# Shaping a minibinder for ribonuclease VapC

An aspartate lies beside a nonpolar patch on ribonuclease VapC from Micrococcales, so a binder at this site meets charge and hydrocarbon side by side. Our starting binder has 64 residues and faces the site with its second and third helices. All structures and changes in binding described here are computed, and none has been confirmed by measurement.

Target sequence: MIVVDAGVIIGPLDDGDAHHDAAVKLFEQERPPYLIHALTLAEVLVGPARRGREGEVWRDLQDIGVEVAELSDDESLALARVRASQGLKLPDTCVVATAEHYEVYLATFDNRLAGVAERLALLLPSHQ

Starting binder: SEEEIDKEAKEILKEAYKALEEDDINKATLLLIKLLYIKRKYPNSKTAKETFEEYKKKYKEKFQ

Structure prediction before any mutation:
């Protein structure tokens, strides 16, 4: 079980994505479920929503083991603390806060988010 | 073409059934993701959709 950002979910589904091969390798090594924050899911579904396909795409993601992570009633406090201490934009803050809440690793191809996650001991170890 | 899509999807399906027989959840999941990729790439292809749905049913029966 790992937390994923938008880039990790999109990567294996789009061969034009710069991280397609890396994303495929990651899913080869990591079993479901794949946890996603609601804001991250919204980010993934914007494109499909413009075509009226967001419901179908969300069902497809659920079928491959993507699950929306529920945070506590104190979610806003957790997000504020992470953003204040790490200086991340709100989407990346959601990824870190989710990984902290569930005490699991997060996966990302974003260098800044990866750097923050590594310092917090939350970054998924690379394996070949 | 529909024939090329069918060939690509069926090659993945063959590997996918092997992964199910071997109880390899990681590979079985990756091949489900690959069939989802083909379905998404070819949204008007009946064979891409049917191949994904066929394998998804077997995958869920195994690892549900």
């Amino acid at each position: 079980m790992i937390v994923v950002d938008a880039g990790v979910i999109i990567g294996p589904l789009d061969d034009g994505d710069a991280h397609h091969d890396a994303a495929v390798k990651l899913f080869e090594q990591e079993r479901p479920p794949y946890l996603i924050h609601a804001l991250t899911l919204a980010e993934v579904l914007v494109g499909p929503a413009r075509r009226g396909r967001e419901g179908e795409v969300w069902r497809d993601l659920q079928d491959i083991g993507v699950e929306v992570a529920e945070l506590s009633d104190d979610e806003s406090l957790a997000l504020a603390r992470v953003r204040a201490s790490q200086g991340l934009k709100l989407p990346d803050t959601c990824v870190v806060a989710t990984a902290e809440h569930y005490e699991v690793y997060l996966a990302t191809f974003d260098n800044r988010l990866a750097g923050v996650a590594e310092r917090l001991a939350l970054l998924l170890p690379s394996h070949q | 073409s529909e024939e090329e899509i069918d060939k690509e999807a069926k090659e993945i399906l063959k590997e996918a059934y092997k992964a199910l027989e071997e109880d390899d959840i990681n590979k079985a999941t990756l091949l489900l993701i690959k069939l989802l990729y083909i379905k998404r790439k070819y949204p008007n292809s009946k064979t891409a959709k049917e191949t994904f749905e066929e394998y998804k049913k077997k995958y869920k029966e195994k690892f549900q």

The binder's second helix lays Leu32, Ile33 and Leu36 against target Ile64, while its Lys39 pairs with target Glu56 and that aspartate, Asp60. From the third helix, Lys56 and Lys60 form salt bridges to target Asp63. Every substitution below is in the binder.

## Mutant 1

Glutamate in place of Ile25, with tryptophans in place of Asn26 and Leu32, gives a mutant predicted to bind far more weakly than the starting design. All three sit in the second helix, where Ile25 and Asn26 graze the target around Arg31 and Leu32 rests on target Ile64. The mutant has no reliable bound model. Two bulky rings may crowd the interface, but no single substitution can be blamed.

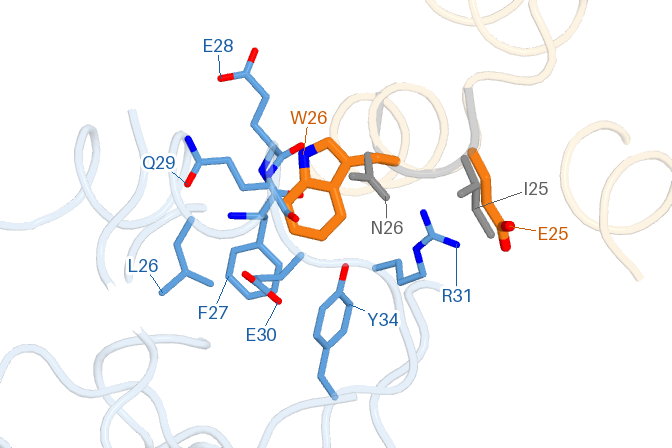
Trp26 and Glu25 are overlaid on the earlier pose near target Phe27 through Arg31, with old side chains gray, new ones orange and target residues blue. Dashes in these pictures mark polar contacts in a single prediction; some don't hold up in repeat predictions, and the text doesn't count them.

## Mutant 2

The binder bearing proline in place of Asn26 is predicted to underperform the starting design. Asn26 only brushes target Phe27 through Arg31, and the mutant cannot be placed with confidence, so contacts do not explain the loss.

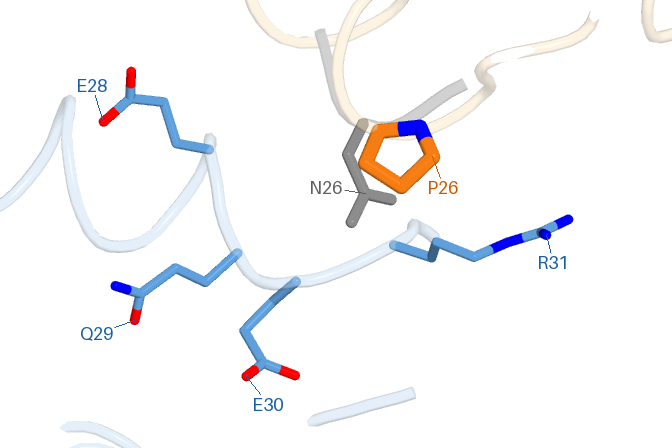
Proline replaces Asn26 beside target Glu28 through Arg31.

## Mutant 3

With glutamine in place of Asn26, tyrosine in place of Arg40 and serine in place of Thr51, predicted binding is enhanced. Gln26, one methylene longer than asparagine, lies against target Gln29 and Arg31 and hydrogen bonds to the target's Arg31 and Glu28 backbone. Further along the second helix, Arg40 hardly reached target Leu13, whereas Tyr40 packs against target Leu13 and Asp60 and hydrogen bonds to the latter.

Position 51, in the third helix, makes no lasting contact before or after. The other two substitutions are therefore likelier contributors, though neither is isolated. All three carry forward into the best design so far.

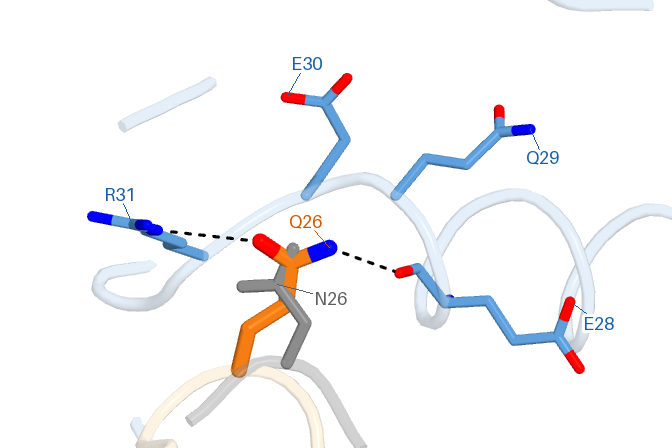
Glutamine replaces Asn26 beside target Glu28 through Arg31.

## Mutant 4

Tryptophan in place of Leu30, isoleucine in place of Tyr40 and glycine in place of Asn44 likely lose heavily on binding against the best design so far. Leu30 fits against target Phe27 and Glu28, Tyr40 bonds to target Asp60, and Asn44 occupies a loop without steady contact. No dependable complex emerges. Crowding at position 30 and the missing hydroxyl at 40 are plausible causes.

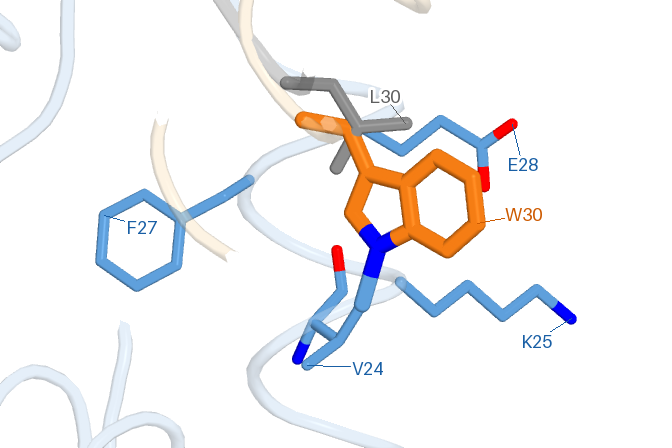
Tryptophan replaces Leu30 near target Val24, Phe27 and Glu28.

## Mutant 5

For proline in place of Gln26, predicted binding is lower. Proline still touches target Arg31 but makes neither of glutamine's hydrogen bonds, which suggests that a polar side chain is useful here. Elsewhere, binder Tyr37 loses its hydrogen bond to target Asp15.

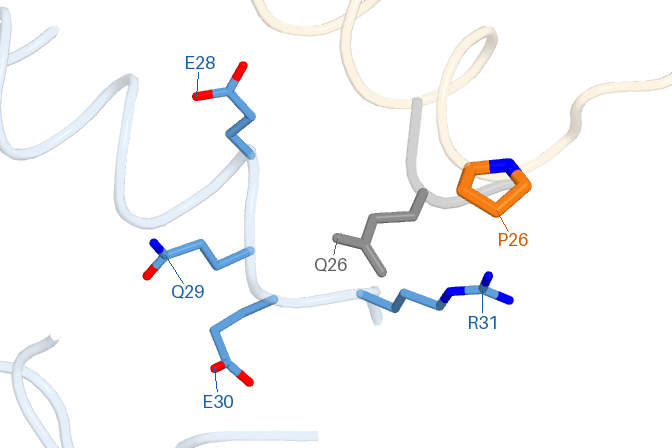
Proline replaces Gln26 beside target Glu28 through Arg31.

## Mutant 6

The mutant with histidine in place of Gln26 and glutamine in place of Phe52 is expected to bind more weakly than the best design so far. His26 meets target Arg31 without the former hydrogen bonds. In the third helix, Phe52 lay against target Asp60, which Gln52 scarcely reaches. Either loss could matter.

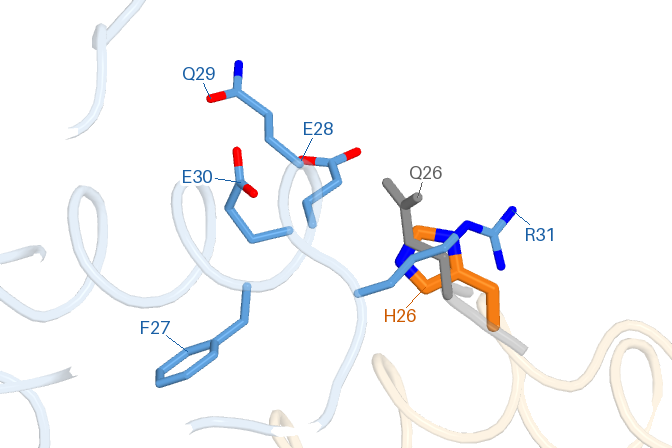
Histidine replaces Gln26 beside target Phe27 through Arg31.

## Mutant 7

The binder bearing methionine in place of Gln26, phenylalanine in place of Tyr40 and alanine in place of Phe52 is predicted to fall far short of the best design so far. Its placement on the target is uncertain. Chemically, it gives up an amide, a hydroxyl and an aromatic ring that all served the interface, and these costs may add together.

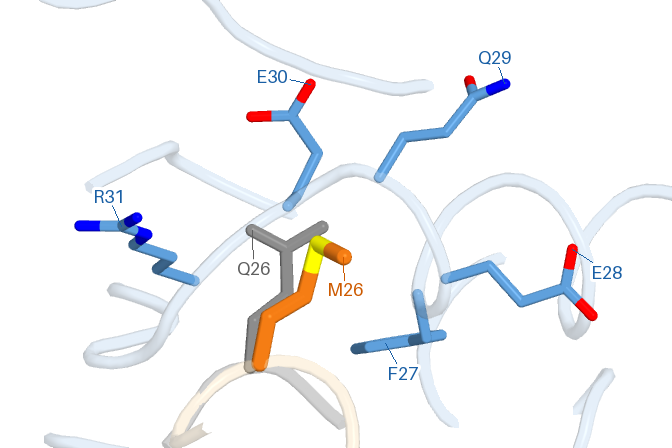
Methionine in place of Gln26 is overlaid on the earlier pose near target Phe27 through Arg31.

## Mutant 8

With proline in place of Gln26 and valine in place of Tyr37, computed binding is greatly reduced. Pro26 again only packs against target Arg31. Tyr37, in the second helix, contacted target Leu13, Asp15 and His20 and hydrogen bonded to Asp15, while Val37 meets target Pro12 and Leu13. Proline alone cost less, so valine appears to add a penalty, perhaps because its β-branched side chain suits a helix poorly.

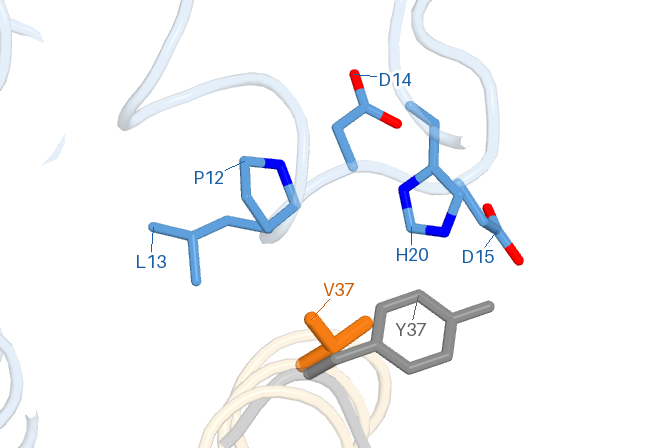
Valine replaces Tyr37 near target Pro12, Leu13, Asp15 and His20.

## Mutant 9

Against the best design so far, lysine in place of Leu32 with arginine in place of Lys41 is predicted to lose on binding. Lys32 trades nonpolar contact with target Ile64 for a hydrogen bond to the backbone of target Asp63. Arg41, late in the second helix, only skims target Asp15 and His20. It keeps lysine's positive charge yet loses the salt bridge to Asp15.

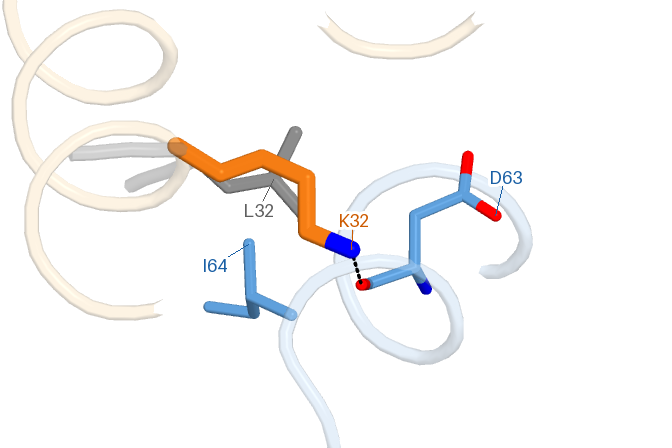
Lysine replaces Leu32 beside target Asp63 and Ile64.

## Mutant 10

For histidine in place of Tyr40 with tyrosine in place of Phe52, modelled binding is lower. His40 stays on target Leu13 and bonds to its backbone, but leaves target Asp60. Tyr52 keeps phenylalanine's contact with that aspartate and adds a hydrogen bond. This apparently does not compensate, although binder Gln26 also loses its bond to the target Glu28 backbone.

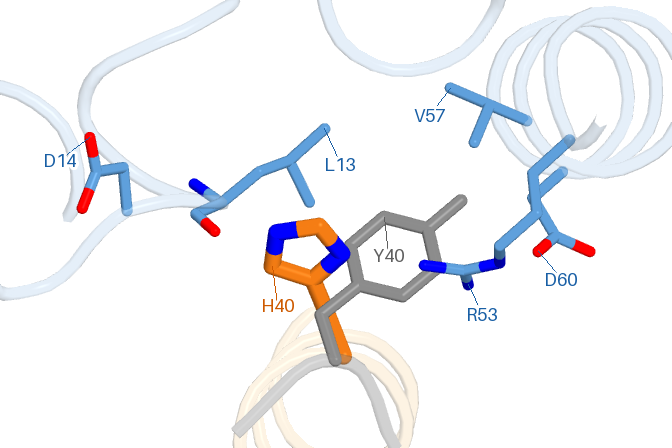
Histidine replaces Tyr40 near target Leu13, Val57 and Asp60.

## Mutant 11

The mutant with tryptophan in place of Phe52 is predicted to bind far more tightly than the best design so far. Phenylalanine covered only target Asp60, whereas the larger indole spans target Asp60, Asp63 and Ile64. A close approach of like charges, binder Glu53 and target Asp60, also disappears. This lone substitution earns the credit, probably by burying more surface, and Trp52 carries forward.

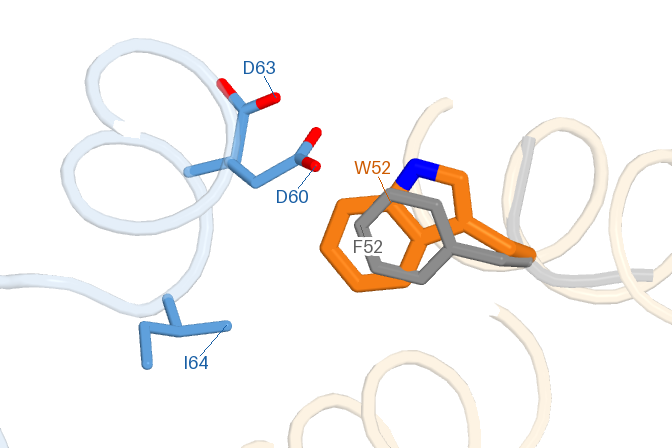
Tryptophan replaces Phe52 beside target Asp60, Asp63 and Ile64.

## Mutant 12

The binder bearing asparagine in place of Lys41 is predicted to underperform the best design so far by a wide margin. The short, neutral Asn41 bonds to the backbone of target Leu13, but the salt bridge to target Asp15 is gone, as is the bond from binder Gln26 to target Glu28. The charge pair seems worth much more than its replacement.

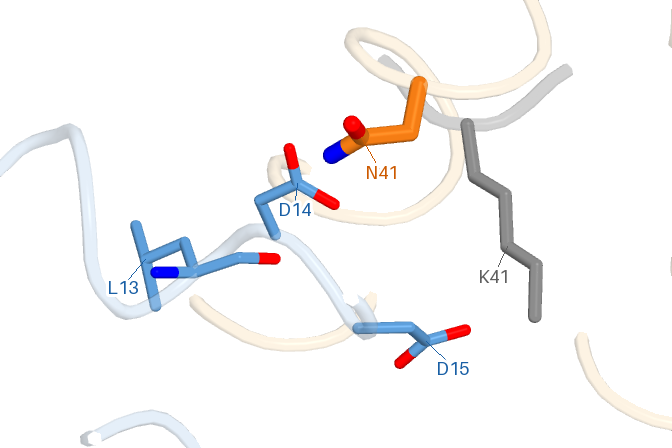
Asparagine replaces Lys41 beside target Leu13, Asp14 and Asp15.

## Mutant 13

With phenylalanine in place of Thr29 and tyrosine in place of Leu36, predicted binding is sharply reduced. Phe29 retains threonine's partners, target Pro32 and Tyr34. Tyr36 keeps target Asp60 and Ile64 but exchanges target Leu13 for Leu61. The whole binder shifts, taking its Leu30 off target Phe27 and its Leu32 off target Ile64. The added bulk may prevent the second helix from seating as before.

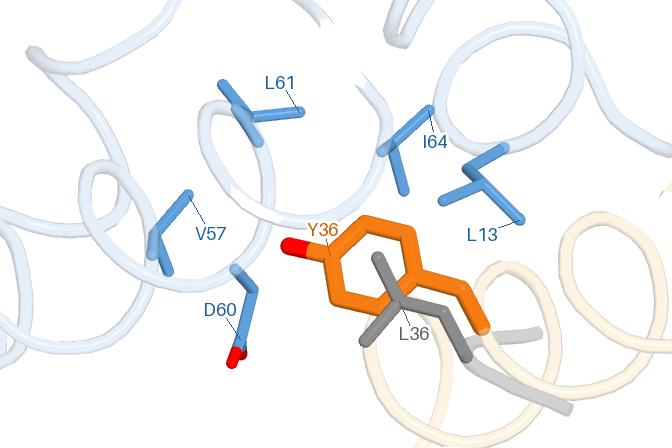
Tyrosine replaces Leu36 near target Leu13, Asp60, Leu61 and Ile64.

## Mutant 14

Arginine in place of Leu36 with valine in place of Tyr37 is expected to lose heavily against the best design so far. Leu36 bridged target Leu13, Asp60 and Ile64, and Tyr37 reached target Leu13, Asp15 and His20. The mutant yields no trustworthy pose. Burying a charge between nonpolar residues is probably costly, and valine may contribute too.

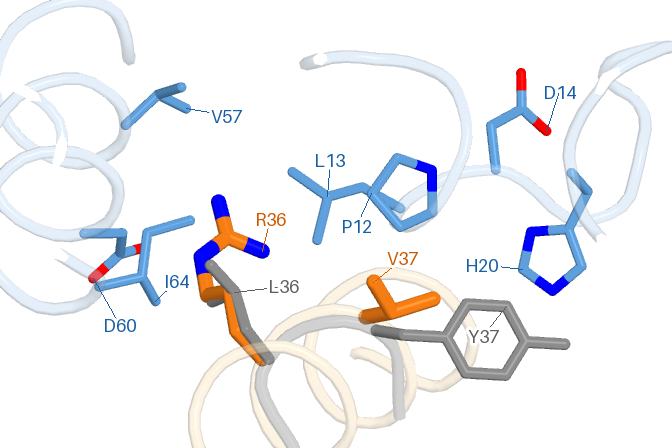
Arg36 and Val37 are overlaid on the earlier pose near target Leu13, His20, Asp60 and Ile64.

## Mutant 15

For alanine in place of Tyr37 with leucine in place of Ile38, predicted binding is higher. Ala37 keeps target Leu13 but gives up target Asp15 and His20, and position 38 has no steady contact in either form. Binder Leu30 gains target Val24, while binder Gln26 loses its bond to target Glu28.

These contacts do not readily explain the gain. Alanine and leucine both favor helices more than the residues they replace, so they may steady the second helix. Both carry forward.

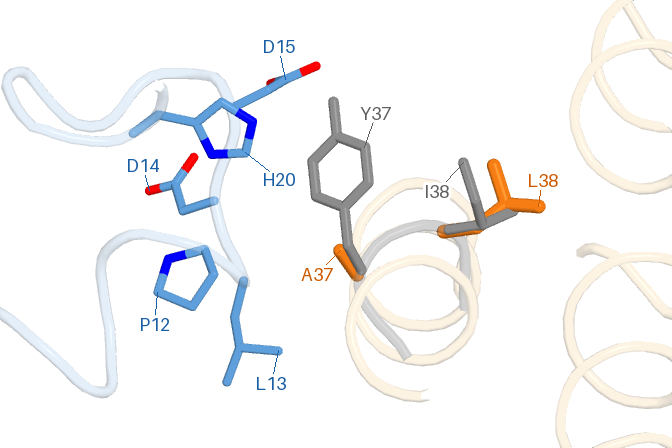
Alanine and leucine replace Tyr37 and Ile38, with target Pro12, Leu13, Asp15 and His20 drawn.

## Mutant 16

The mutant with asparagine in place of Gln26, glutamate in place of Tyr40 and phenylalanine in place of Trp52 is predicted to bind far more weakly than the best design so far. Gln26 touched target Arg31 and bonded to the target Gln29 backbone, whereas Asn26 only bonds to the target Glu28 backbone. Glu40 gains a salt bridge to target Arg53 but puts negative charge beside target Asp60, tyrosine's former partner. Phe52 no longer reaches target Asp63 or Ile64. Repulsion and lost packing probably combine.

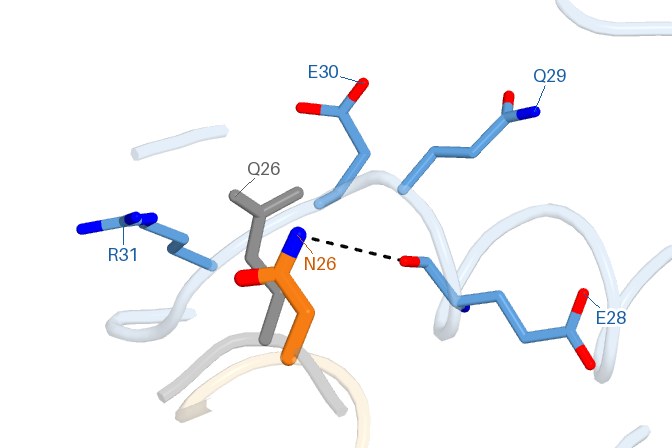
Asparagine replaces Gln26 beside target Glu28 through Arg31.

## What the target wants

Mutant 15 is the best design overall and is predicted to bind far better than the start. It carries Gln26, Ala37, Leu38, Tyr40, Ser51 and Trp52, and its interface is modelled with confidence.

Final binder: SEEEIDKEAKEILKEAYKALEEDDIQKATLLLIKLLALKYKYPNSKTAKESWEEYKKKYKEKFQ

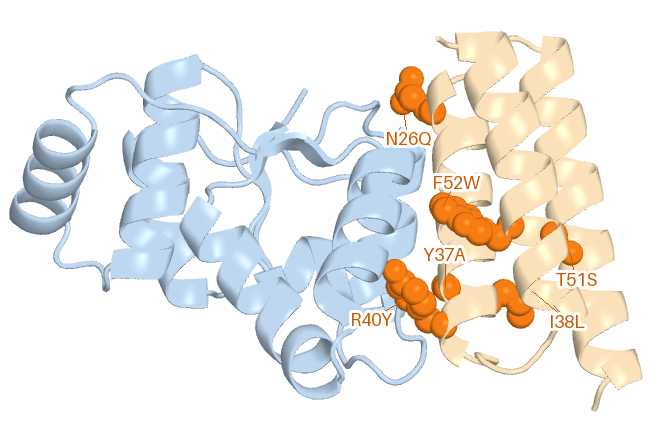
The final complex shows the target in pale blue, the binder in pale orange and side chains changed from the start as orange spheres.

The predictions favor an aliphatic core of binder Leu30, Leu32, Ile33 and Leu36 over the target patch formed by Pro12, Leu13, Val24, Phe27 and Ile64. Around target Asp60 they favor two aromatics, tryptophan at binder position 52 for broad packing and tyrosine at 40 for packing with a hydrogen bond. At the edges, they favor glutamine at 26 beside target Arg31 and lysine at 41 opposite target Asp15. Alanine suffices at 37, at least alongside Leu38. Single substitutions support Gln26, Lys41 and Trp52, whereas Ile33 and the salt-bridging Lys39, Lys56 and Lys60 are never varied.

The predictions disfavor proline at binder position 26 and loss of the salt bridge at 41. With less certainty, because the substitutions come in combinations, they also argue against large rings or charges in the aliphatic core, valine at 37, and an acidic side chain at 40 facing target Asp60.